# Minibinder variants against an HxlR family regulator

Target, an HxlR family transcriptional regulator from Chitinophaga: MYQKKIPEVLDCGIAVAVKVIGGKWKAWIIDCIRRGVARPSAIHREMEVVNPRIINLHLKELEEMGIVYKEIFAEVPARVEYRLTTVGRSLLPVINVLEQWGNENKEYVNGHHAEYILGNN

Starting binder, 67 residues: GLSPEEAARLADELFDELGERNKDAYDRMMDEAQYASAVQGVTEQADYDRLIIAHARAHLRELDEQQ

Here is the predicted structure of the unmutated complex.
Amino acid sequence: MYQKKIPEVLDCGIAVAVKVIGGKWKAWIIDCIRRGVARPSAIHREMEVVNPRIINLHLKELEEMGIVYKEIFAEVPARVEYRLTTVGRSLLPVINVLEQWGNENKEYVNGHHAEYILGNN
Amino acid sequence: GLSPEEAARLADELFDELGERNKDAYDRMMDEAQYASAVQGVTEQADYDRLIIAHARAHLRELDEQQ
Repeated sequence: MYQKKIPEVLDCGIAVAVKVIGGKWKAWIIDCIRRGVARPSAIHREMEVVNPRIINLHLKELEEMGIVYKEIFAEVPARVEYRLTTVGRSLLPVINVLEQWGNENKEYVNGHHAEYILGNN
Repeated sequence: GLSPEEAARLADELFDELGERNKDAYDRMMDEAQYASAVQGVTEQADYDRLIIAHARAHLRELDEQQ
């Protein structure tokens, strides 16, 4: 069976939110930017485990969705800093709740996964 | 020119090499490439990867000349 295309415009609010912050890294990038970690190199230093091309891809995706924008400073040396849009800032309470839940449950989730992988029968 | 796949691979190799040699040059190269991309209106990943390659090579040549 040929794989069906999913419509790009989604009615479900959860699906819209997951499109924006889904995956491993987008919420972390947004958290960096809100804390003032706005230069691409500084974001990568915060997220050293992530390939910088992946970080750049996610920044582009967030910009295309209207969550972040670039501020260009024509100085020496020239620099780019990322900022949150008004819509991007409105995600911060959502990210805070996700972070809180993650912190409260990470030992359970990580331990349960490890037991599944290492399962002895 | 390089195919998109070759550009991506070479950009990754140059990221690794520059980062191992000089972390400050690596950071400057990243910021320079993003600035250049924004000013030039680059929208395709392969073109961004080509900017990475050009900027990383310039920094590596500069480091080599300092030896």

The site is largely helical and rich in basic residues. Binder helix 2 lies across target P40, S41, H44 and R45 and reaches the strand residues I72 and V80. Helices 1 and 3 meet the target stretch containing N51, P52, R53 and N56.

All structures and outcomes described here are computed rather than measured in a laboratory. Each step mutates the template, the best binder so far, and is compared with it.

## Helix 2 and its neighbour on helix 3

Step 1, A38→S, leaves predicted affinity about the same. The alanine on helix 2 only grazes target K70, I72 and V80, whereas serine rests against K70 and hydrogen bonds to it. The new bond may merely replace one to water, and the mutation is not kept.

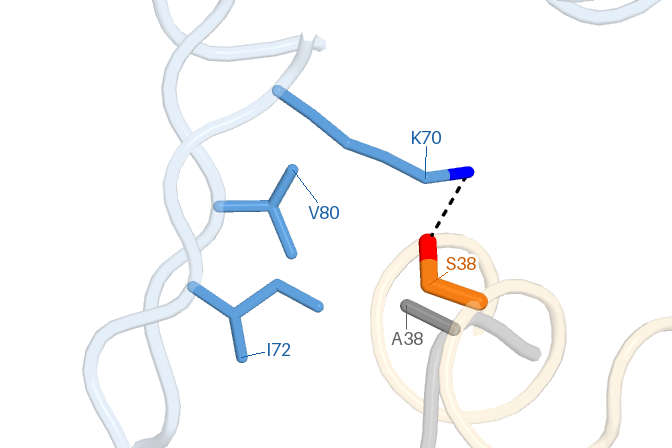
A38→S beside target K70, I72 and V80, with the old side chain gray, the new one orange and target residues blue. Only one of the repeated predictions is pictured each time, with dashes for its possible hydrogen bonds; the text goes by what most predictions agree on, which may be fewer bonds.

Step 2 combines D24→L and D27→K and is predicted to weaken binding. Both helix 2 aspartates form salt bridges with target R45 in the template, and the variant cannot be placed reliably. Removing the acids and bringing a lysine near the arginine probably spoils the charge match, although neither mutation can be blamed alone.

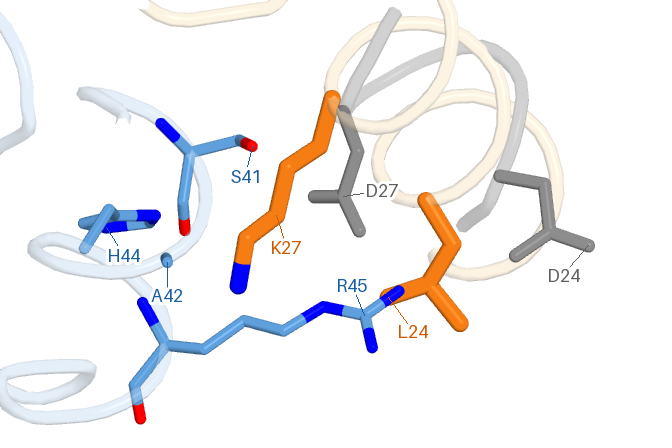
D24→L and D27→K, laid onto the template's pose near target S41, H44 and R45.

With Q34→F and Y48→F in step 3, predicted affinity increases greatly. On helix 2, F34 keeps the contact with target P40 and trades hydrogen bonds to target N56 and Y82 for packing against them. On helix 3, F48 stays against target N56 without the tyrosine's hydrogen bond, while binder Q45 gains a bond to that residue. Burying more nonpolar surface plausibly outweighs the lost bonds, but each mutation's share is unknown. Both enter the template.

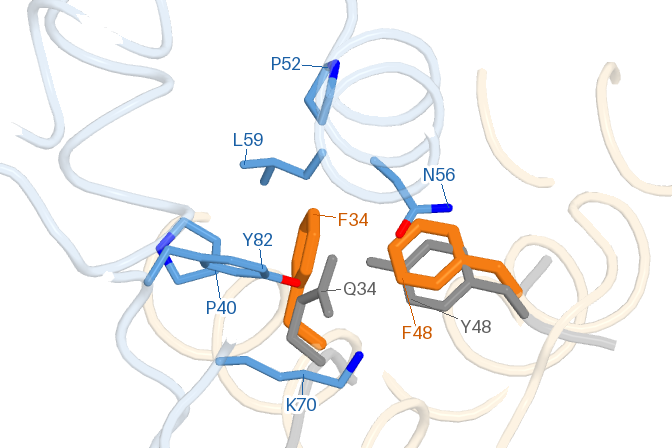
Q34→F and Y48→F with target P40, N56 and Y82.

Step 4, Y26→L on helix 2, comes out ahead in the prediction and is carried forward. The tyrosine lies against target H44, which leucine hardly reaches. Salt bridges appear between binder K23 and target E48 and between binder D24 and target R45, so the smaller side chain may let this end of the helix settle more favorably.

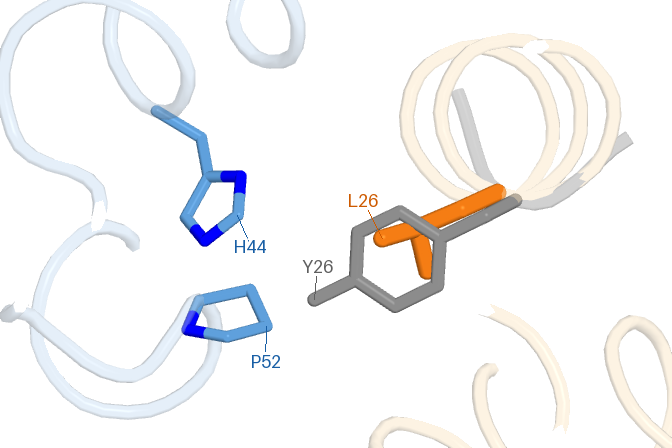
Y26→L near target H44 and P52.

## Helix 3 against target R53 and N56

Step 5, D49→Q, is predicted to bind far worse. Glutamine still touches target R53 but cannot form the aspartate's salt bridge. With no other contact changing, the lost negative charge is the likely cause.

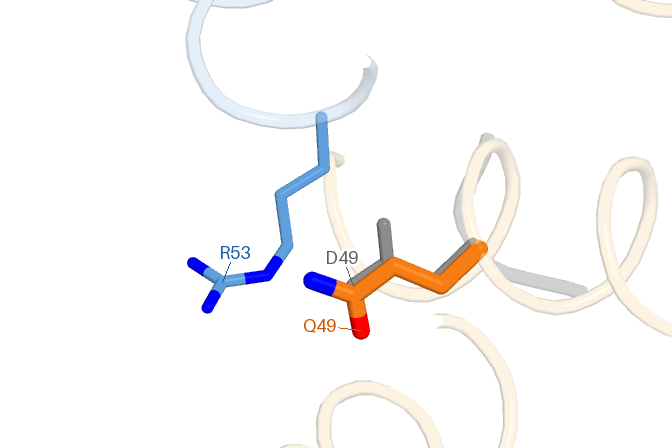
D49→Q beside target R53.

The modelled interface deteriorates sharply with F48→L in step 6. Leucine still meets target N56, but binder D12 loses its salt bridge to target R53, and binder Q45 loses its hydrogen bond to that arginine's backbone. The flat ring may support the local arrangement in a way that a smaller, branched side chain cannot.

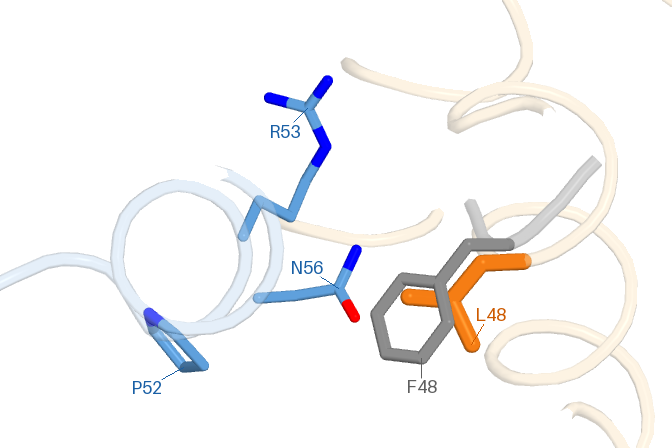
F48→L with target P52, R53 and N56.

## Helix 2 along target P40 to E48

Step 7 pairs A11→Q with D31→M and comes out far behind in the prediction. In the template, A11 on helix 1 touches target R53, and D31 hydrogen bonds to both the backbone and side chain of target S41. The variant has no dependable bound model. Methionine cannot reproduce those bonds, a plausible cause, though A11→Q may contribute.

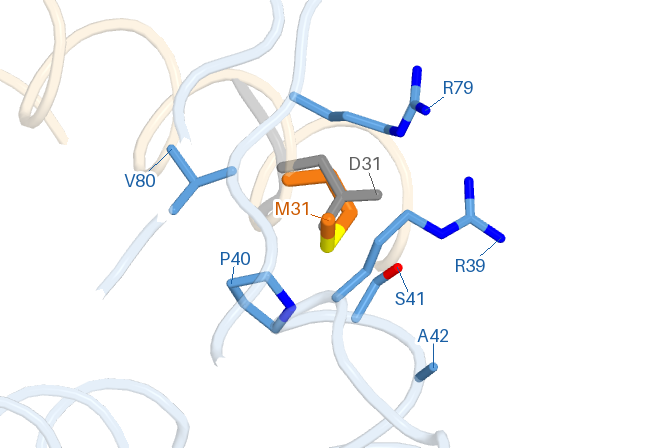
D31→M, overlaid on the template's pose near target R39, P40 and S41.

In step 8, D31→T alone makes predicted affinity decrease steeply, again without a reliable placement. Threonine can hydrogen bond, but it is uncharged and has a shorter reach. This suggests that target S41 and its basic surroundings need the geometry or charge of aspartate, which stays in the template.

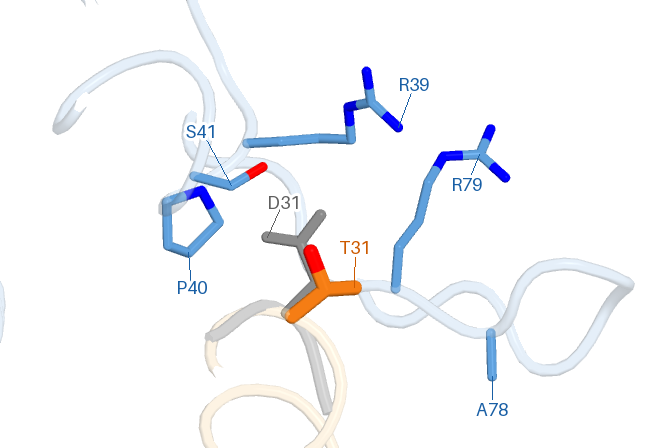
D31→T, overlaid on the template's pose near target R39, S41 and R79.

Step 9, K23→G, makes little difference to predicted binding and is not adopted. The salt bridge to target E48 disappears, and glycine only brushes target R45. The lost pair may be worth little, or a new salt bridge between binder D31 and target R39 may offset it.

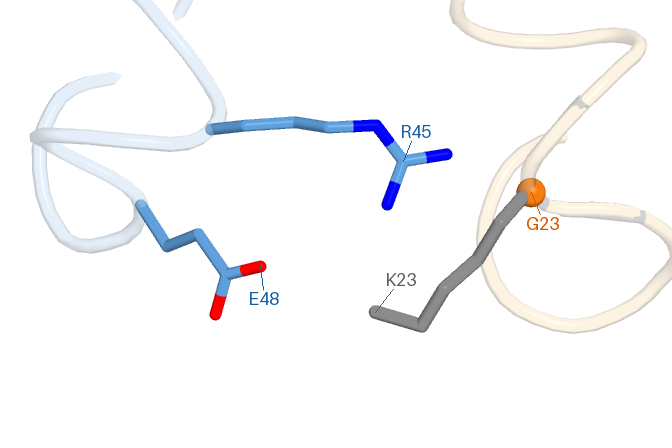
K23→G near target R45 and E48.

Step 10 introduces M30→I, and the modelled interface improves. Both side chains sit against target P40, S41, H44 and P52, and binder D31 now also packs against target S41. The contacts explain little, but the stiffer, branched isoleucine may fit this patch with less loss of flexibility. I30 joins the template.

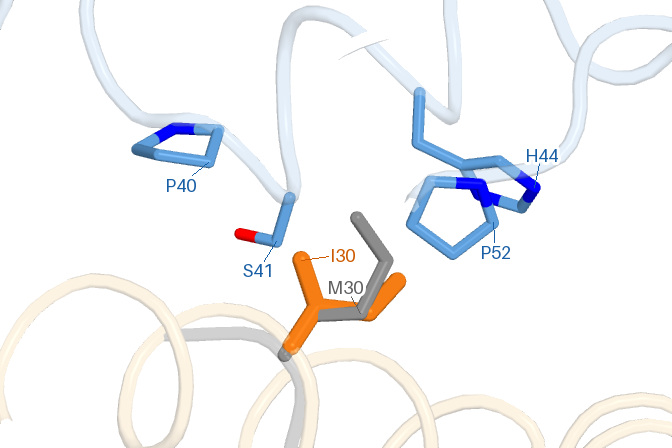
M30→I among target P40, S41, H44 and P52.

## Helices 1 and 3 around target R53

Step 11, A8→G, comes out level in the prediction. Either residue at this helix 1 position makes only marginal contact with target R53, so the methyl group appears to add little. The template keeps its alanine.

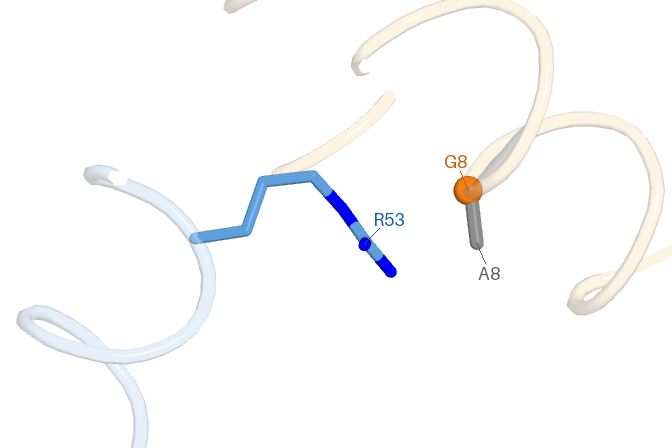
A8→G near target R53.

Together, F15→H and Q45→N in step 12 leave predicted affinity essentially unchanged. On helix 1, histidine stays against target P52 and replaces packing on target H44 with a hydrogen bond. On helix 3, asparagine bonds to target K60 instead of target N56 and the R53 backbone. These exchanges may each be neutral or may cancel, and neither is kept.

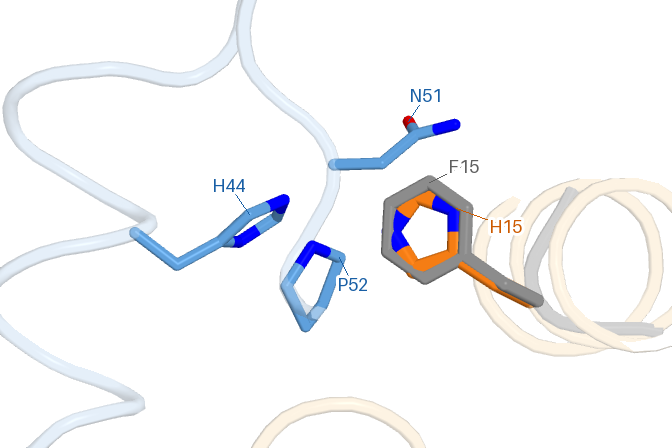
F15→H with target H44, N51 and P52.

Step 13, D49→E, is predicted to bind about as well as the template, which stands. Glutamate preserves both the packing and the salt bridge with target R53. Glutamine is similar in size yet fares far worse in the prediction, so charge seems to matter more here than length.

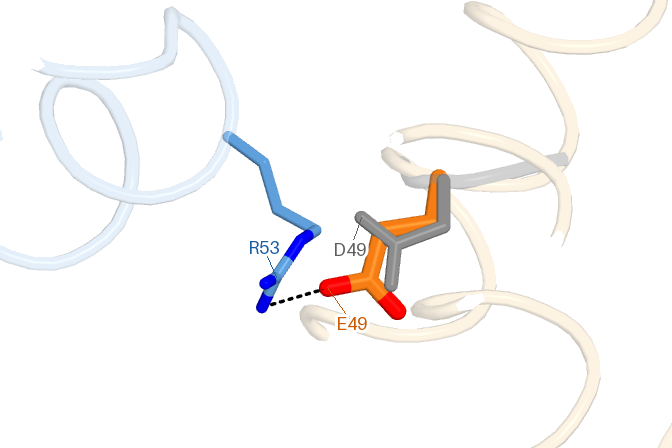
D49→E beside target R53.

Step 14 combines A8→R and F15→N with no appreciable change in predicted binding. R8 lies against target R53, N15 keeps target P52 but loses target H44, and binder D12 gives up its salt bridge to target R53. Helix 1 appears tolerant of such rearrangements, and the template is retained.

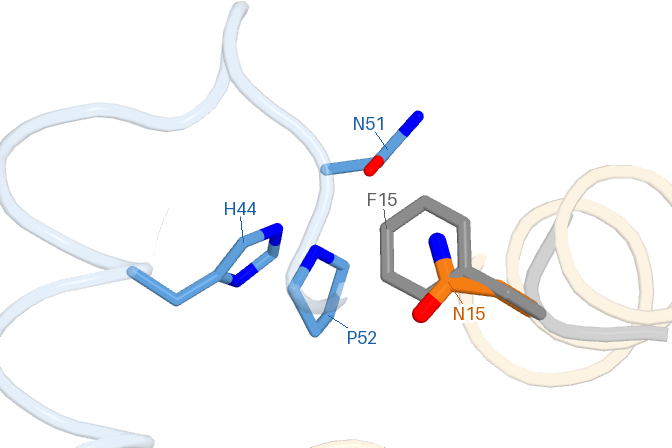
F15→N with target H44, N51 and P52.

V39→F and D49→W, in step 15, are predicted to weaken binding severely. V39 on helix 2 scarcely reaches target I72, and phenylalanine finds no lasting contact. Tryptophan lies against target R53 without a salt bridge, and binder Q45 loses its bond to that residue's backbone. The result fits a need for an acid at position 49, though an effect of V39→F cannot be excluded.

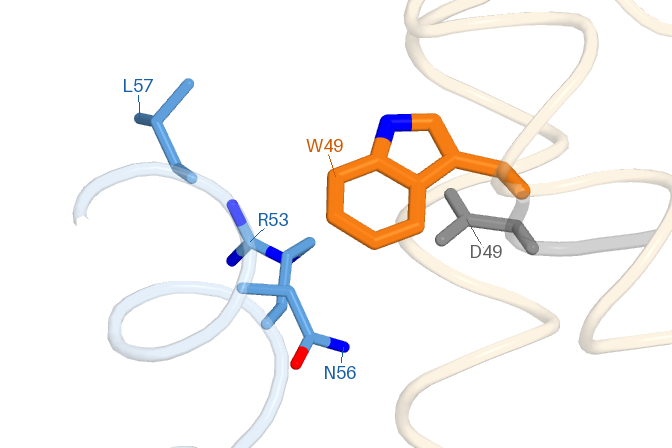
D49→W near target R53, N56 and L57.

Predicted affinity holds steady with D12→S in step 16, and the template is unchanged. Serine maintains the hydrogen bond to target N51 but drops the salt bridge to target R53. That bridge seems much less important than the one from binder D49, so its loss alone is unlikely to explain step 6.

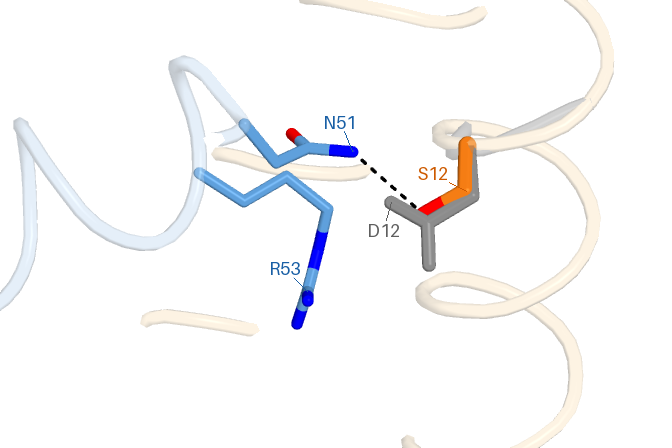
D12→S beside target N51 and R53.

Step 17, A8→E, roughly ties with the template in the prediction and is not kept. Where alanine hardly reaches target R53, glutamate lies alongside it and forms a salt bridge. Binder D12 loses its own bridge, suggesting that the arginine simply changes partners.

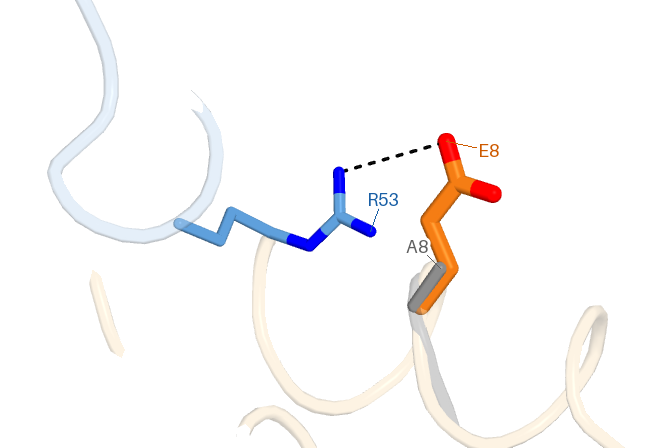
A8→E beside target R53.

In step 18, F48→N is predicted to bind worse. A hydrogen bond to target N56 replaces the ring's packing, while contacts shift at binder D12, F15 and Y35. The polar bond apparently does not make up for the ring. The penalty is smaller than with leucine, so hydrophobicity alone does not explain the preference.

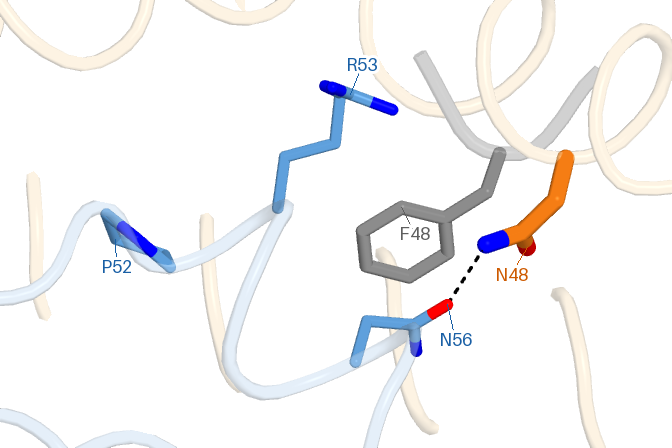
F48→N with target P52, R53 and N56.

## The whole interface

The best design carries Y26→L, M30→I, Q34→F and Y48→F and is predicted to bind far better than the start.

Its sequence: GLSPEEAARLADELFDELGERNKDALDRMIDEAFYASAVQGVTEQADFDRLIIAHARAHLRELDEQQ

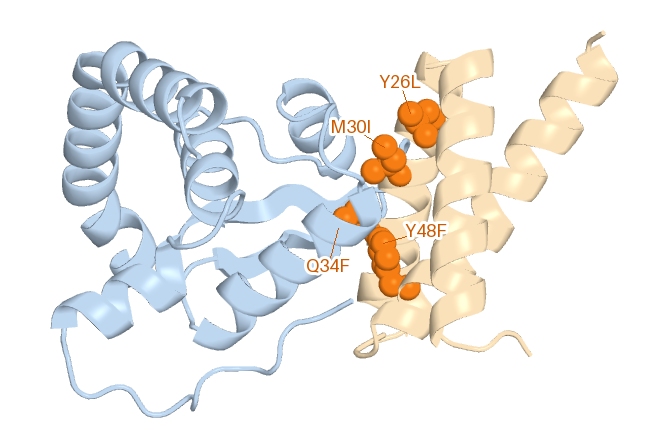
The final complex, with the target pale blue, the binder pale orange and side chains that differ from the start as orange spheres.

The predictions favor a nonpolar centre flanked by well-placed acids. In the centre, they prefer isoleucine to methionine at binder position 30, against target P40, S41, H44 and P52, and leucine to tyrosine at 26. They also favor phenylalanines at 34 and 48, introduced as a pair, around target N56. Among the acids, they favor aspartate at 31 for target S41 and either aspartate or glutamate at 49 for target R53. Binder D24 and D27, tested only together, are best left acidic opposite target R45.

The changes to avoid are removing the charge at 49, replacing D31 with threonine or probably methionine, and exchanging the ring at 48 for leucine or asparagine. Binder positions 8, 12, 15, 23, 38 and 45 tolerate the mutations tried, and new hydrogen bonds or salt bridges there bring no predicted gain.